# Substitutions in a nanobody against a Lacticaseibacillus DUF2922 protein

The target, taken from a DUF2922 domain-containing protein of Lacticaseibacillus: MNNYVISLVYTNGANVKNTFRISGLTKEITEINALQALQQLPEIGGFVDATGEALFVNPIEADVTQTIKTIYKL

The starting binder, a nanobody (VHH) of 126 residues: QVQLVESGGGLVQAGDSLRLSCAASGRTSGIDIMAWFRQAPGKEREFVAAILWDGGSTYYADSVRGRFTISKDNAKNTVNLRMNSLKSEDTAIYYCAAYRFPFDDYGNVNKLLSYWGQGTQVTVSS

A model of the two together, with the target as the first chain:
């Protein structure tokens, strides 16, 4: 069973790192789709910290992690 | 092809509590974020609260932080907004929204998919 996790990494206006994580994905994530998600998350709007500063201001990277579990039985 | 139906709106007095619900139906697999927005007369729609489906992280507008609580019920594909200590400035139409990133849909759609409910009115009288 293959699981993919994508982490969308940003800094806010004060260079503080904030990460948005999506797990439970079962299909390969292409570079194009990962970078599109990185660009699109801020468009939702309203993601702010306790002081009202936007969390997802400067896109840094999209990290895609695949977990492969192989089971051998007798 | 996701349908969102809000419920629980009404007329209440300042200081009262109210609970909104948003039920998602149709092709709900792959919803990544559910959120509440509101729009008061003559104003632009504004963000209220969001919950990430994975992990349940929550986000709130400053104007509602500490008074409103967003929560989800995974088994029912339902998101709730519990609104405490209501003020007249909370009067608005409240909209439920759902967002899906197209990671597992290789069609020609290259943008974040969003789905919106029809809205439920909340009126807070002094």
């Amino acid at each position: 069973m293959n699981n993919y996790v994508i982490s969308l990494v940003y800094t806010n206006g004060a260079n503080v790192k904030n990460t948005f994580r999506i797990s439970g994905l079962t299909k390969e994530i292409t570079e194009i789709n990962a970078l599109q998600a990185l660009q699109q998350l801020p468009e939702i709007g309203g993601f702010v910290d306790a002081t009202g500063e936007a969390l997802f201001v400067n896109p840094i990277e999209a990290d895609v992690t695949q977990t492969i579990k192989t089971i051998y039985k007798l | 092809q996701v349908q969102l139906v809000e419920s629980g709106g009404g007329l209440v007095q300042a200081g009262d509590s109210l609970r909104l619900s948003c039920a998602a139906s149709g092709r709900t697999s792959g919803i990544d974020i559910m959120a509440w927005f509101r729009q008061a007369p003559g104003k632009e729609r504004e963000f209220v609260a969001a919950i990430l489906w994975d992990g349940g992280s929550t986000y709130y507008a400053d104007s509602v932080r500490g008074r409103f609580t967003i929560s989800k019920d995974n088994a029912k594909n339902t998101v709730n907004l519990r609104m405490n200590s209501l003020k007249s400035e909370d009067t608005a139409i409240y909209y439920c929204a759902a967002y899906r990133f197209p990671f597992d849909d290789y069609g020609n759609v290259n943008k974040l998919l969003s789905y919106w409910g029809q809205g439920t009115q909340v009126t807070v009288s002094s």

All structures and binding changes described here were computed, not measured in the laboratory. Residues are numbered sequentially along each chain, without an antibody scheme.

The site combined target strand residues (Ile6, Phe20, Ile22), a helical face (Ala37, Gln40, Leu41, Ile44) and the adjoining loops. The binder's CDR1 and CDR2 loops lay near target Phe20 to Ser23 and Phe47, while CDR3 reached across to the helical face. Each step modified the best design so far, called the current lead, and was compared with it.

## Step 1: Phe103→Tyr

The Phe103→Tyr variant showed reduced predicted binding. In CDR3, Phe103 nestled among target Ile6, Ile22, Leu25, Ile29 and Ala37. The variant could not be placed reliably, but tyrosine's hydroxyl probably suited these nonpolar surroundings poorly.

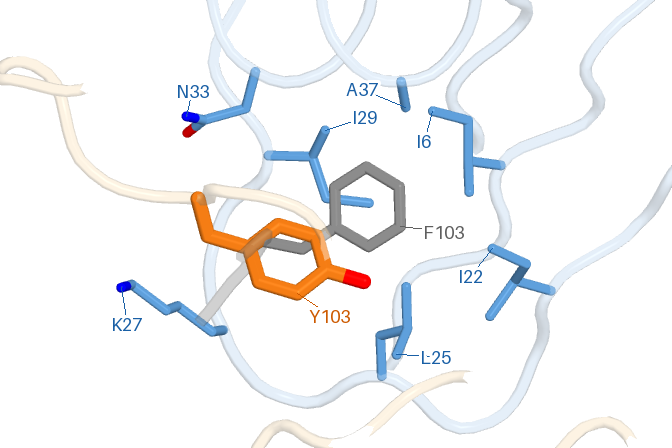
Phe103→Tyr near target Ile6, Ile22, Leu25, Ile29 and Ala37, with the old side chain gray, the new one orange and target residues blue. Here and below, any dashes link polar atoms that lie close in one sampled model; the text counts only contacts that most of the models share.

## Step 2: Phe103→Lys

According to the prediction, Phe103→Lys bound worse than the current lead. No dependable pose emerged. Lysine removed the ring and offered a charge to the same hydrophobic cluster, where shedding water would presumably be costly.

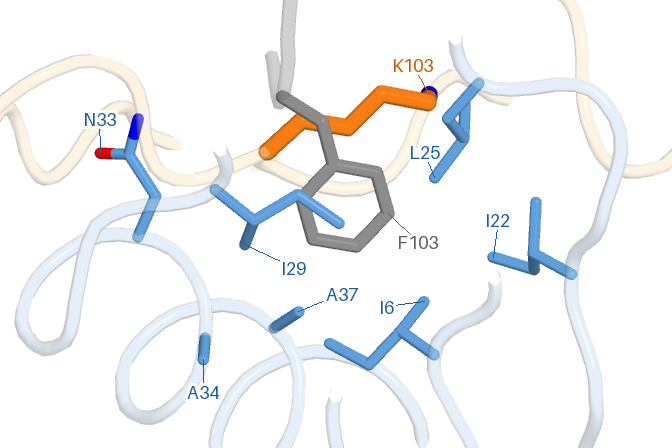
Phe103→Lys, laid onto the earlier design's pose, near target Ile6, Ile22, Leu25, Ile29 and Ala37.

## Step 3: Leu52→Tyr

Leu52→Tyr, assessed against the target, gave a computed loss in affinity. This CDR2 leucine had rested on target Phe20. A larger, more rigid ring may not have fitted there, although the variant's placement was too uncertain to tell.

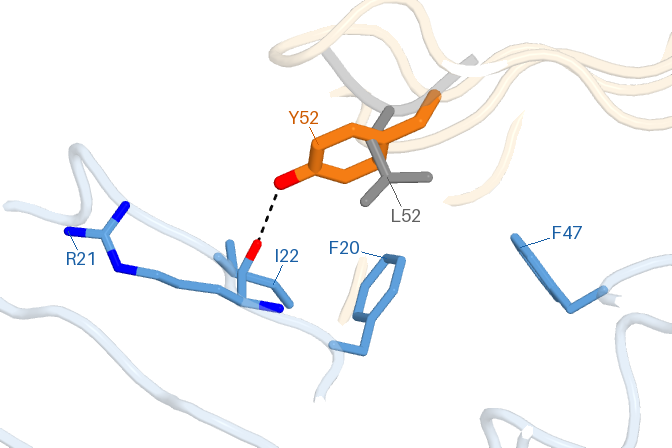
Leu52→Tyr beside target Phe20, Arg21, Ile22 and Phe47.

## Step 4: Phe101→Val + Tyr106→Ile

Modelled binding by Phe101→Val + Tyr106→Ile trailed that of the current lead. In CDR3, Phe101 had spanned target Ile22, Ala37 and Leu41, while Tyr106 lay on target Thr30 and hydrogen-bonded to the Glu28 backbone. Valine may have been too short to bridge strand and helix, but the pose was unreliable and neither substitution was tested alone.

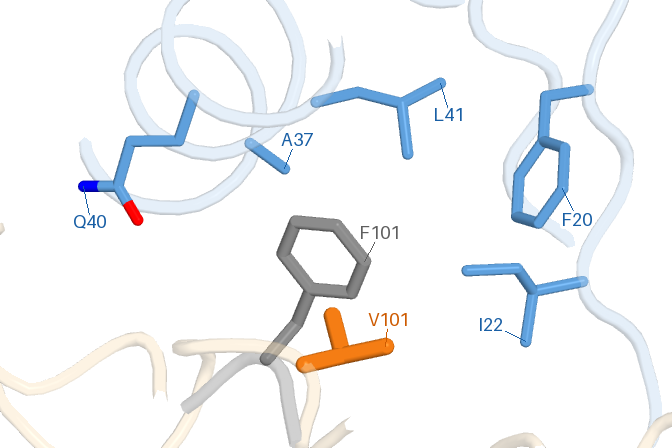
Phe101→Val among target Phe20, Ile22, Ala37, Gln40 and Leu41.

## Step 5: Leu112→Thr

For Leu112→Thr, the predicted strength of binding shrank. Leu112, in CDR3, had leaned on target Gln40 and Ile44, its backbone hydrogen-bonding to Gln40. The new contacts were uncertain, but the smaller, more polar threonine would probably cover this helical surface less well.

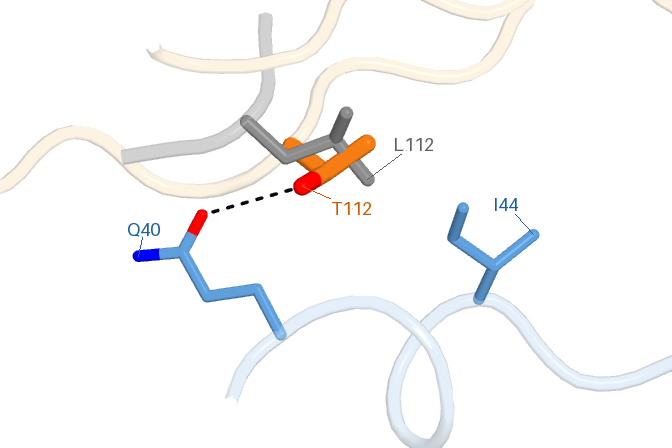
Leu112→Thr beside target Gln40 and Ile44.

## Step 6: Tyr106→Asn + Leu112→Val

Tyr106→Asn + Leu112→Val was computed to be affinity-reducing. It removed the ring over target Thr30 and shortened the side chain facing target Ile44, leaving no well-defined pose. Valine's shorter reach was a plausible cause, though the asparagine may have contributed.

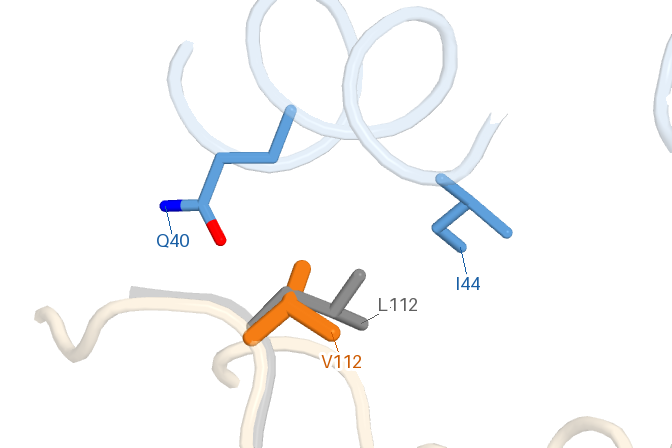
Leu112→Val beside target Gln40 and Ile44.

## Step 7: Tyr106→Pro

The Tyr106→Pro variant showed essentially unchanged predicted binding. Proline gave up the hydrogen bond to target Glu28 and only grazed target Thr30 and Asn33. The tyrosine's contacts therefore seemed dispensable, unless proline's rigidity compensated for them. The substitution was not retained.

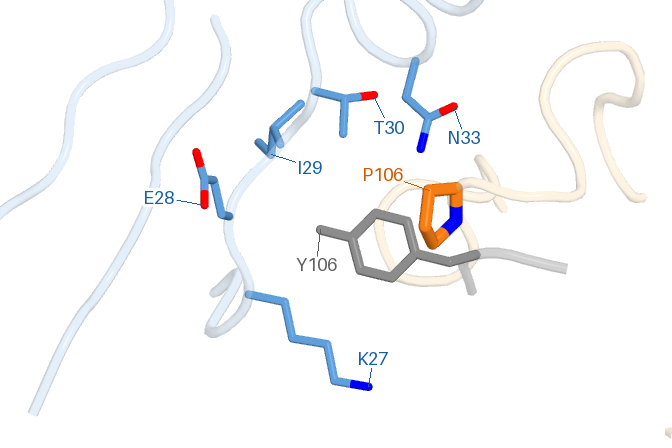
Tyr106→Pro near target Glu28, Thr30 and Asn33.

## Step 8: Tyr59→Leu + Leu112→Trp

Tyr59→Leu + Leu112→Trp was predicted to bind worse than the current lead. Tyr59, in CDR2, had lain against target Phe47 and Leu55. Losing that ring, crowding target Gln40 and Ile44 with tryptophan, or both could have been responsible; there was no trustworthy pose to consult.

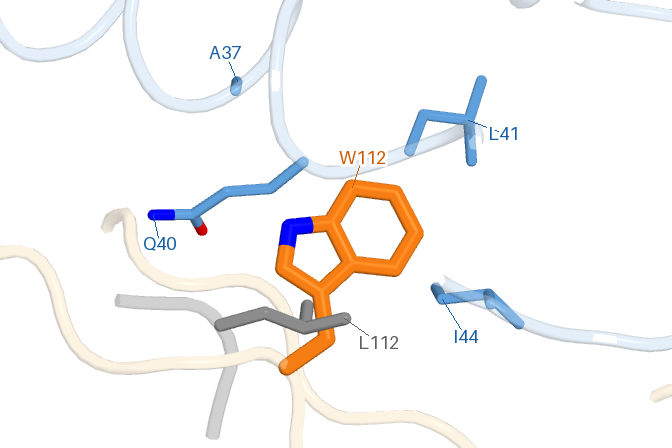
Leu112→Trp near target Ala37, Gln40, Leu41 and Ile44.

## Step 9: Tyr106→Glu + Leu112→Tyr

Tyr106→Glu + Leu112→Tyr brought a modelled loss in affinity. The complex was poorly defined. Glutamate would have introduced a like charge near target Glu28, and tyrosine may have been too bulky for leucine's place on the helix.

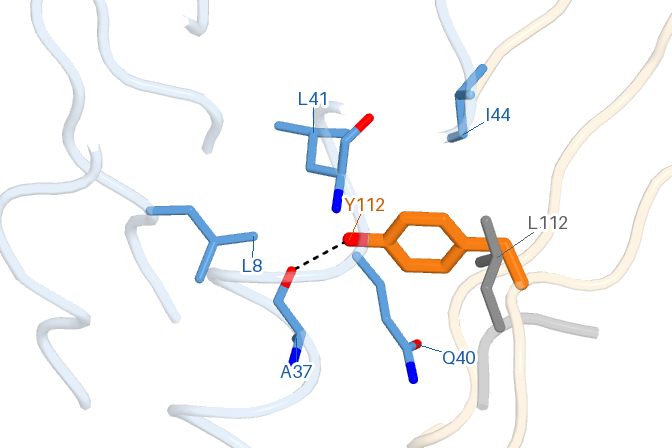
Leu112→Tyr near target Leu8, Ala37, Gln40, Leu41 and Ile44.

## Step 10: Asp104→Gln + Lys111→Gln

Predicted binding by Asp104→Gln + Lys111→Gln resembled that of the current lead. In CDR3, Gln104 kept the contact with target Lys27, hydrogen-bonded to its backbone and reached target Leu25. Binder position 111 merely brushed target Gln40 before and after, while binder Asp54 lost its packing against target Ser23. The added contacts brought no evident net benefit, and the pair was dropped.

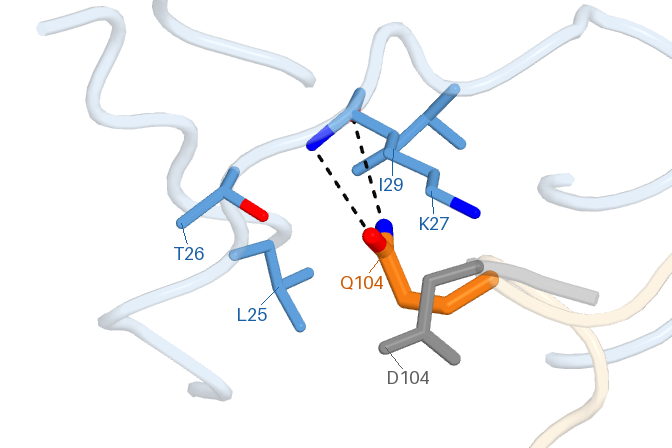
Asp104→Gln beside target Leu25, Thr26, Lys27 and Ile29.

## Step 11: Tyr99→Lys + Tyr106→Ser

For Tyr99→Lys + Tyr106→Ser, computed binding weakened. Tyr99, in CDR3, had covered target Ile44, and the variant's own contacts could not be assigned. Since position 106 had tolerated losing its ring to proline, a charge facing this hydrophobic residue seemed the likelier cause. The starting design remained the current lead.

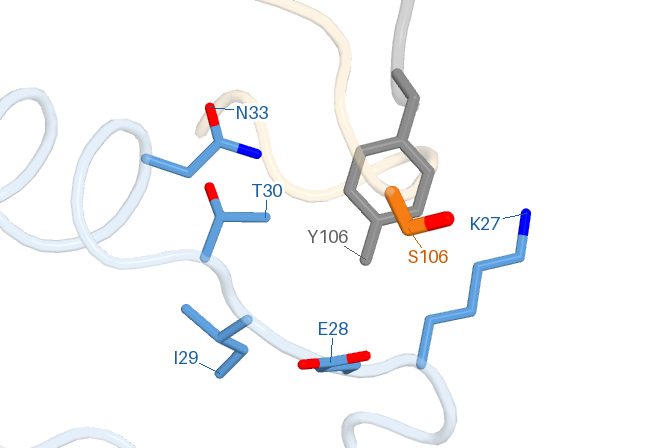
Tyr106→Ser, laid onto the earlier design's pose, near target Glu28, Thr30 and Asn33.

## Step 12: Asp54→Asn + Tyr99→Phe

Asp54→Asn + Tyr99→Phe was predicted to be affinity-enhancing and became the current lead. In CDR2, Asp54 had formed a salt bridge with target Arg21 and hydrogen bonds with target Ser23; Asn54 only skimmed target Gly24. Binder Phe99 kept the contact with target Ile44, perhaps more comfortably without a hydroxyl.

The pose also shifted. Binder Ile33 gained target Ile22, and framework Phe37 met target Ile44 and Phe47. Binder Asp32, Phe47 and Leu52 lost their respective contacts with target Ile22, Gly46 and Phe20. The new hydrophobic packing may have outweighed the lost polar bonds, but neither substitution could be credited alone.

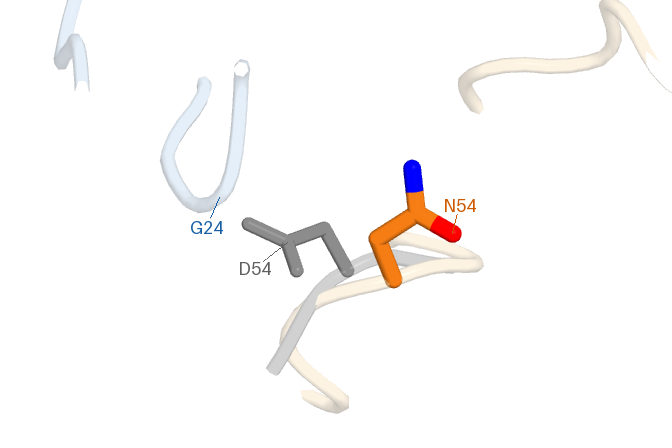
Asp54→Asn near target Gly24, with the old binder laid onto the new pose.

## Step 13: Phe103→Tyr + Leu112→Phe

The Phe103→Tyr + Leu112→Phe variant showed reduced modelled binding. In the current lead, Phe103 still occupied its hydrophobic cluster, with a backbone hydrogen bond to target Asn33, and Leu112 still met target Gln40 and Ile44. The variant had no reliable placement. The hydroxyl had already been unfavorable alone, so the effect of Phe112 remained unknown.

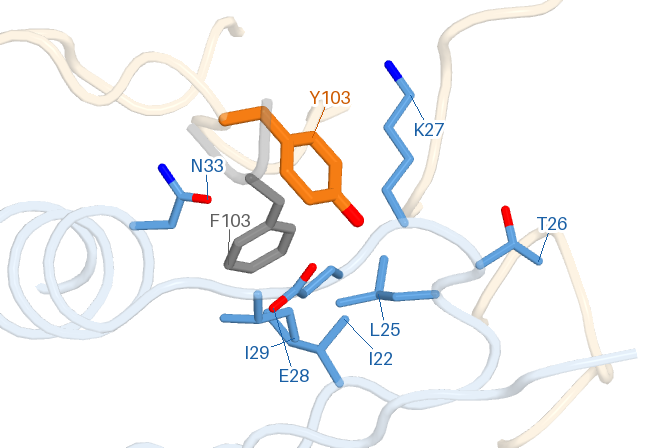
Phe103→Tyr near target Ile22, Leu25, Ile29 and Asn33.

## Step 14: Leu112→Gly

According to the prediction, Leu112→Gly bound far worse than the current lead. No convincing pose was found. Glycine could in principle still make the backbone hydrogen bond to target Gln40, so the large loss pointed to missing side-chain packing, possibly compounded by a looser loop.

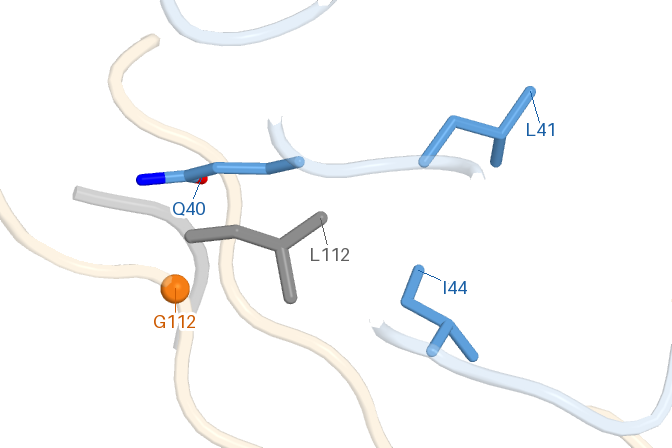
Leu112→Gly beside target Gln40, Leu41 and Ile44.

## Step 15: Leu52→Asp + Ser114→Lys

Leu52→Asp + Ser114→Lys gave a large computed gain in affinity and became the current lead. Since the shift, binder Leu52 had faced target Ile22 and Ser23. Aspartate preserved those contacts and added hydrogen bonds to both the backbone and the side chain of Ser23, natural partners for a carboxylate.

In CDR3, Ser114 had made no consistent contact, whereas Lys114 reached target Ile44, presumably through its long hydrocarbon stem. Binder Asn54 settled on target Gly24. Two hydrogen bonds disappeared, from binder Arg45 to the target Ile44 backbone and from the binder Pro102 backbone to target Asn33. Either substitution, or both, could have produced the gain.

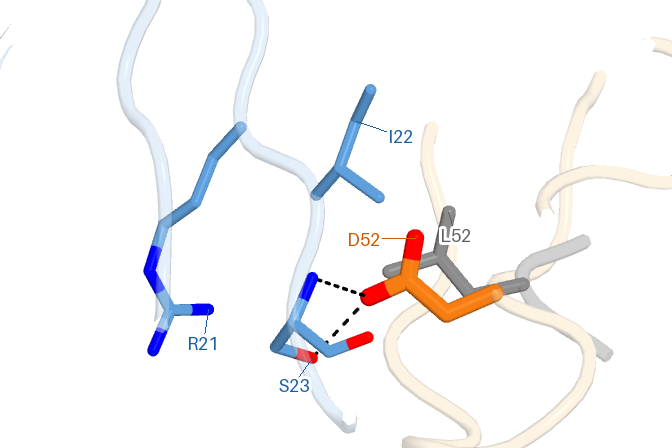
Leu52→Asp beside target Arg21, Ile22 and Ser23.

## Step 16: Ala50→Thr

Predicted binding by Ala50→Thr surpassed that of the current lead, and the substitution was carried forward. This CDR2 alanine had not steadily engaged the target. Threonine reached the rings of target Phe20 and Phe47, and binder Phe37 gained contact with target Gly46. The modest extra volume probably filled a gap.

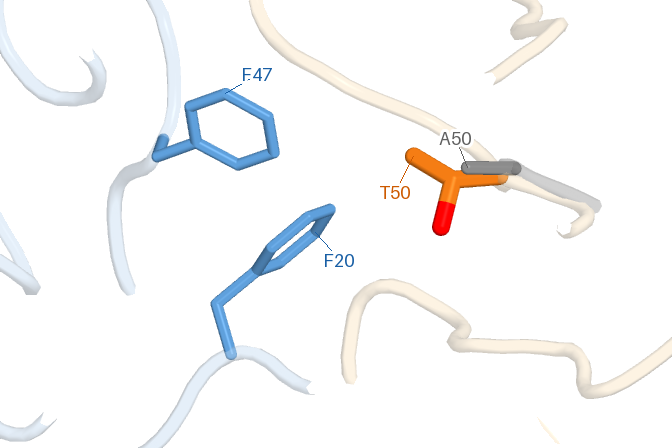
Ala50→Thr beside target Phe20 and Phe47.

## Step 17: Tyr106→Asn + Asn110→Gln

For Tyr106→Asn + Asn110→Gln, the modelled strength of binding persisted. Neither residue at binder position 106 held a lasting contact in this pose. In CDR3, Gln110 lost the backbone hydrogen bond that Asn110 had made to target Gln40, and only brushed that residue and Gln36. Binder Asp104 gained contact with target Lys27, perhaps compensating. The current lead was kept.

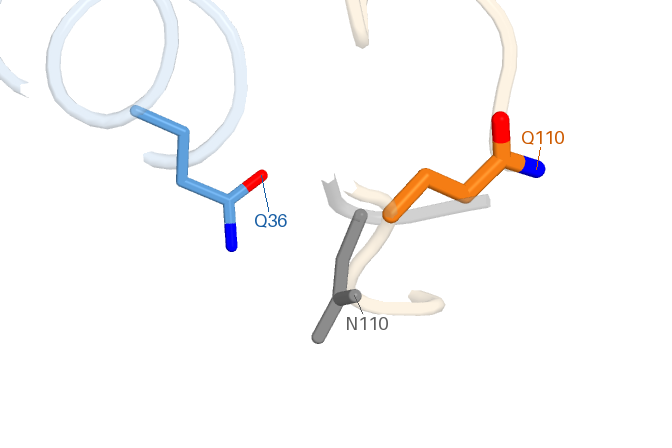
Asn110→Gln near target Gln36.

## Step 18: Gly55→Pro + Leu112→Ile

Gly55→Pro + Leu112→Ile was computed to be roughly affinity-neutral and was not adopted. Ile112 preserved leucine's packing on target Gln40 and Ile44 and its backbone hydrogen bond, consistent with a need for a nonpolar side chain of this size.

In CDR2, Pro55 pressed on target Ser23, which glycine had scarcely reached, and Asn54 formed a main-chain hydrogen bond with target Gly24. These gains may have been offset as binder Thr50 lost target Phe47, and binder Phe101 and Pro102 lost target Ala37.

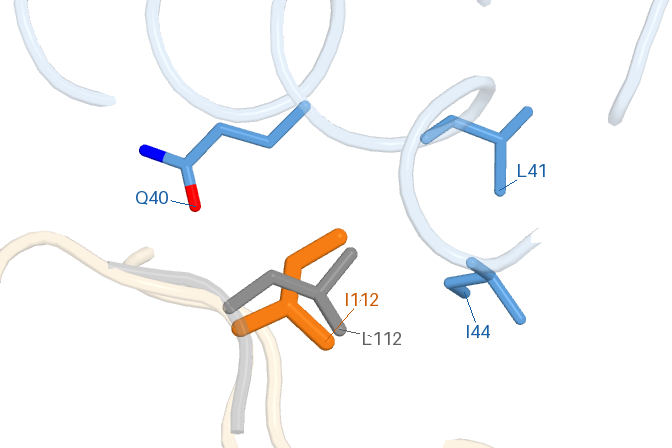
Leu112→Ile beside target Gln40, Leu41 and Ile44.

## The resulting design and the target's preferences

The best design carried Ala50→Thr + Leu52→Asp + Asp54→Asn + Tyr99→Phe + Ser114→Lys. It was predicted to bind far better than the start, through a confidently modelled interface.

Its sequence: QVQLVESGGGLVQAGDSLRLSCAASGRTSGIDIMAWFRQAPGKEREFVATIDWNGGSTYYADSVRGRFTISKDNAKNTVNLRMNSLKSEDTAIYYCAAFRFPFDDYGNVNKLLKYWGQGTQVTVSS

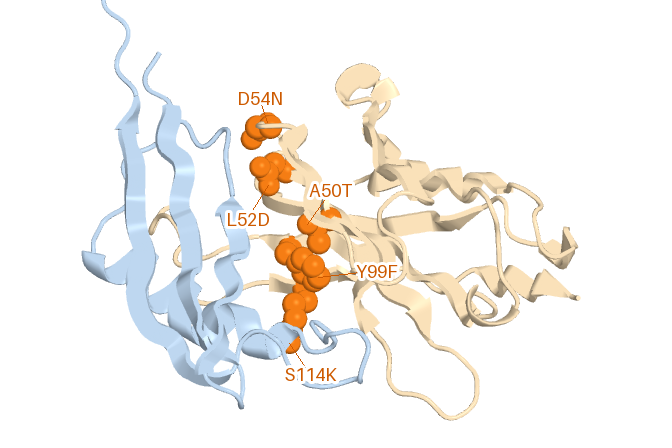
The whole final complex, with the target pale blue, the binder pale orange and side chains that differ from the start as orange spheres.

The predictions favored a hydrophobic core built from CDR3: Phe103 in the cluster around target Ile22, Leu25 and Ile29, Phe101 between strand and helix, and a leucine-sized aliphatic residue at 112 against target Gln40 and Ile44. Binder Phe37, Phe99 and Lys114 also gathered around Ile44, while framework Phe47 met the target loop at Gly46. In CDR2, they favored threonine at 50 against target Phe20 and Phe47, and a design whose Asp52 hydrogen-bonded to target Ser23, although the gains involving positions 52, 54, 99 and 114 were seen only in pairs.

Binder Tyr106 and the original salt bridge to target Arg21 appeared expendable. The predictions argued against a hydroxyl or charge at binder position 103, tyrosine at 52 in the starting pose, and small residues at 112. On the weaker evidence of paired substitutions, they also disfavored aromatic residues at 112 and the loss of rings at 59, 99 and 101.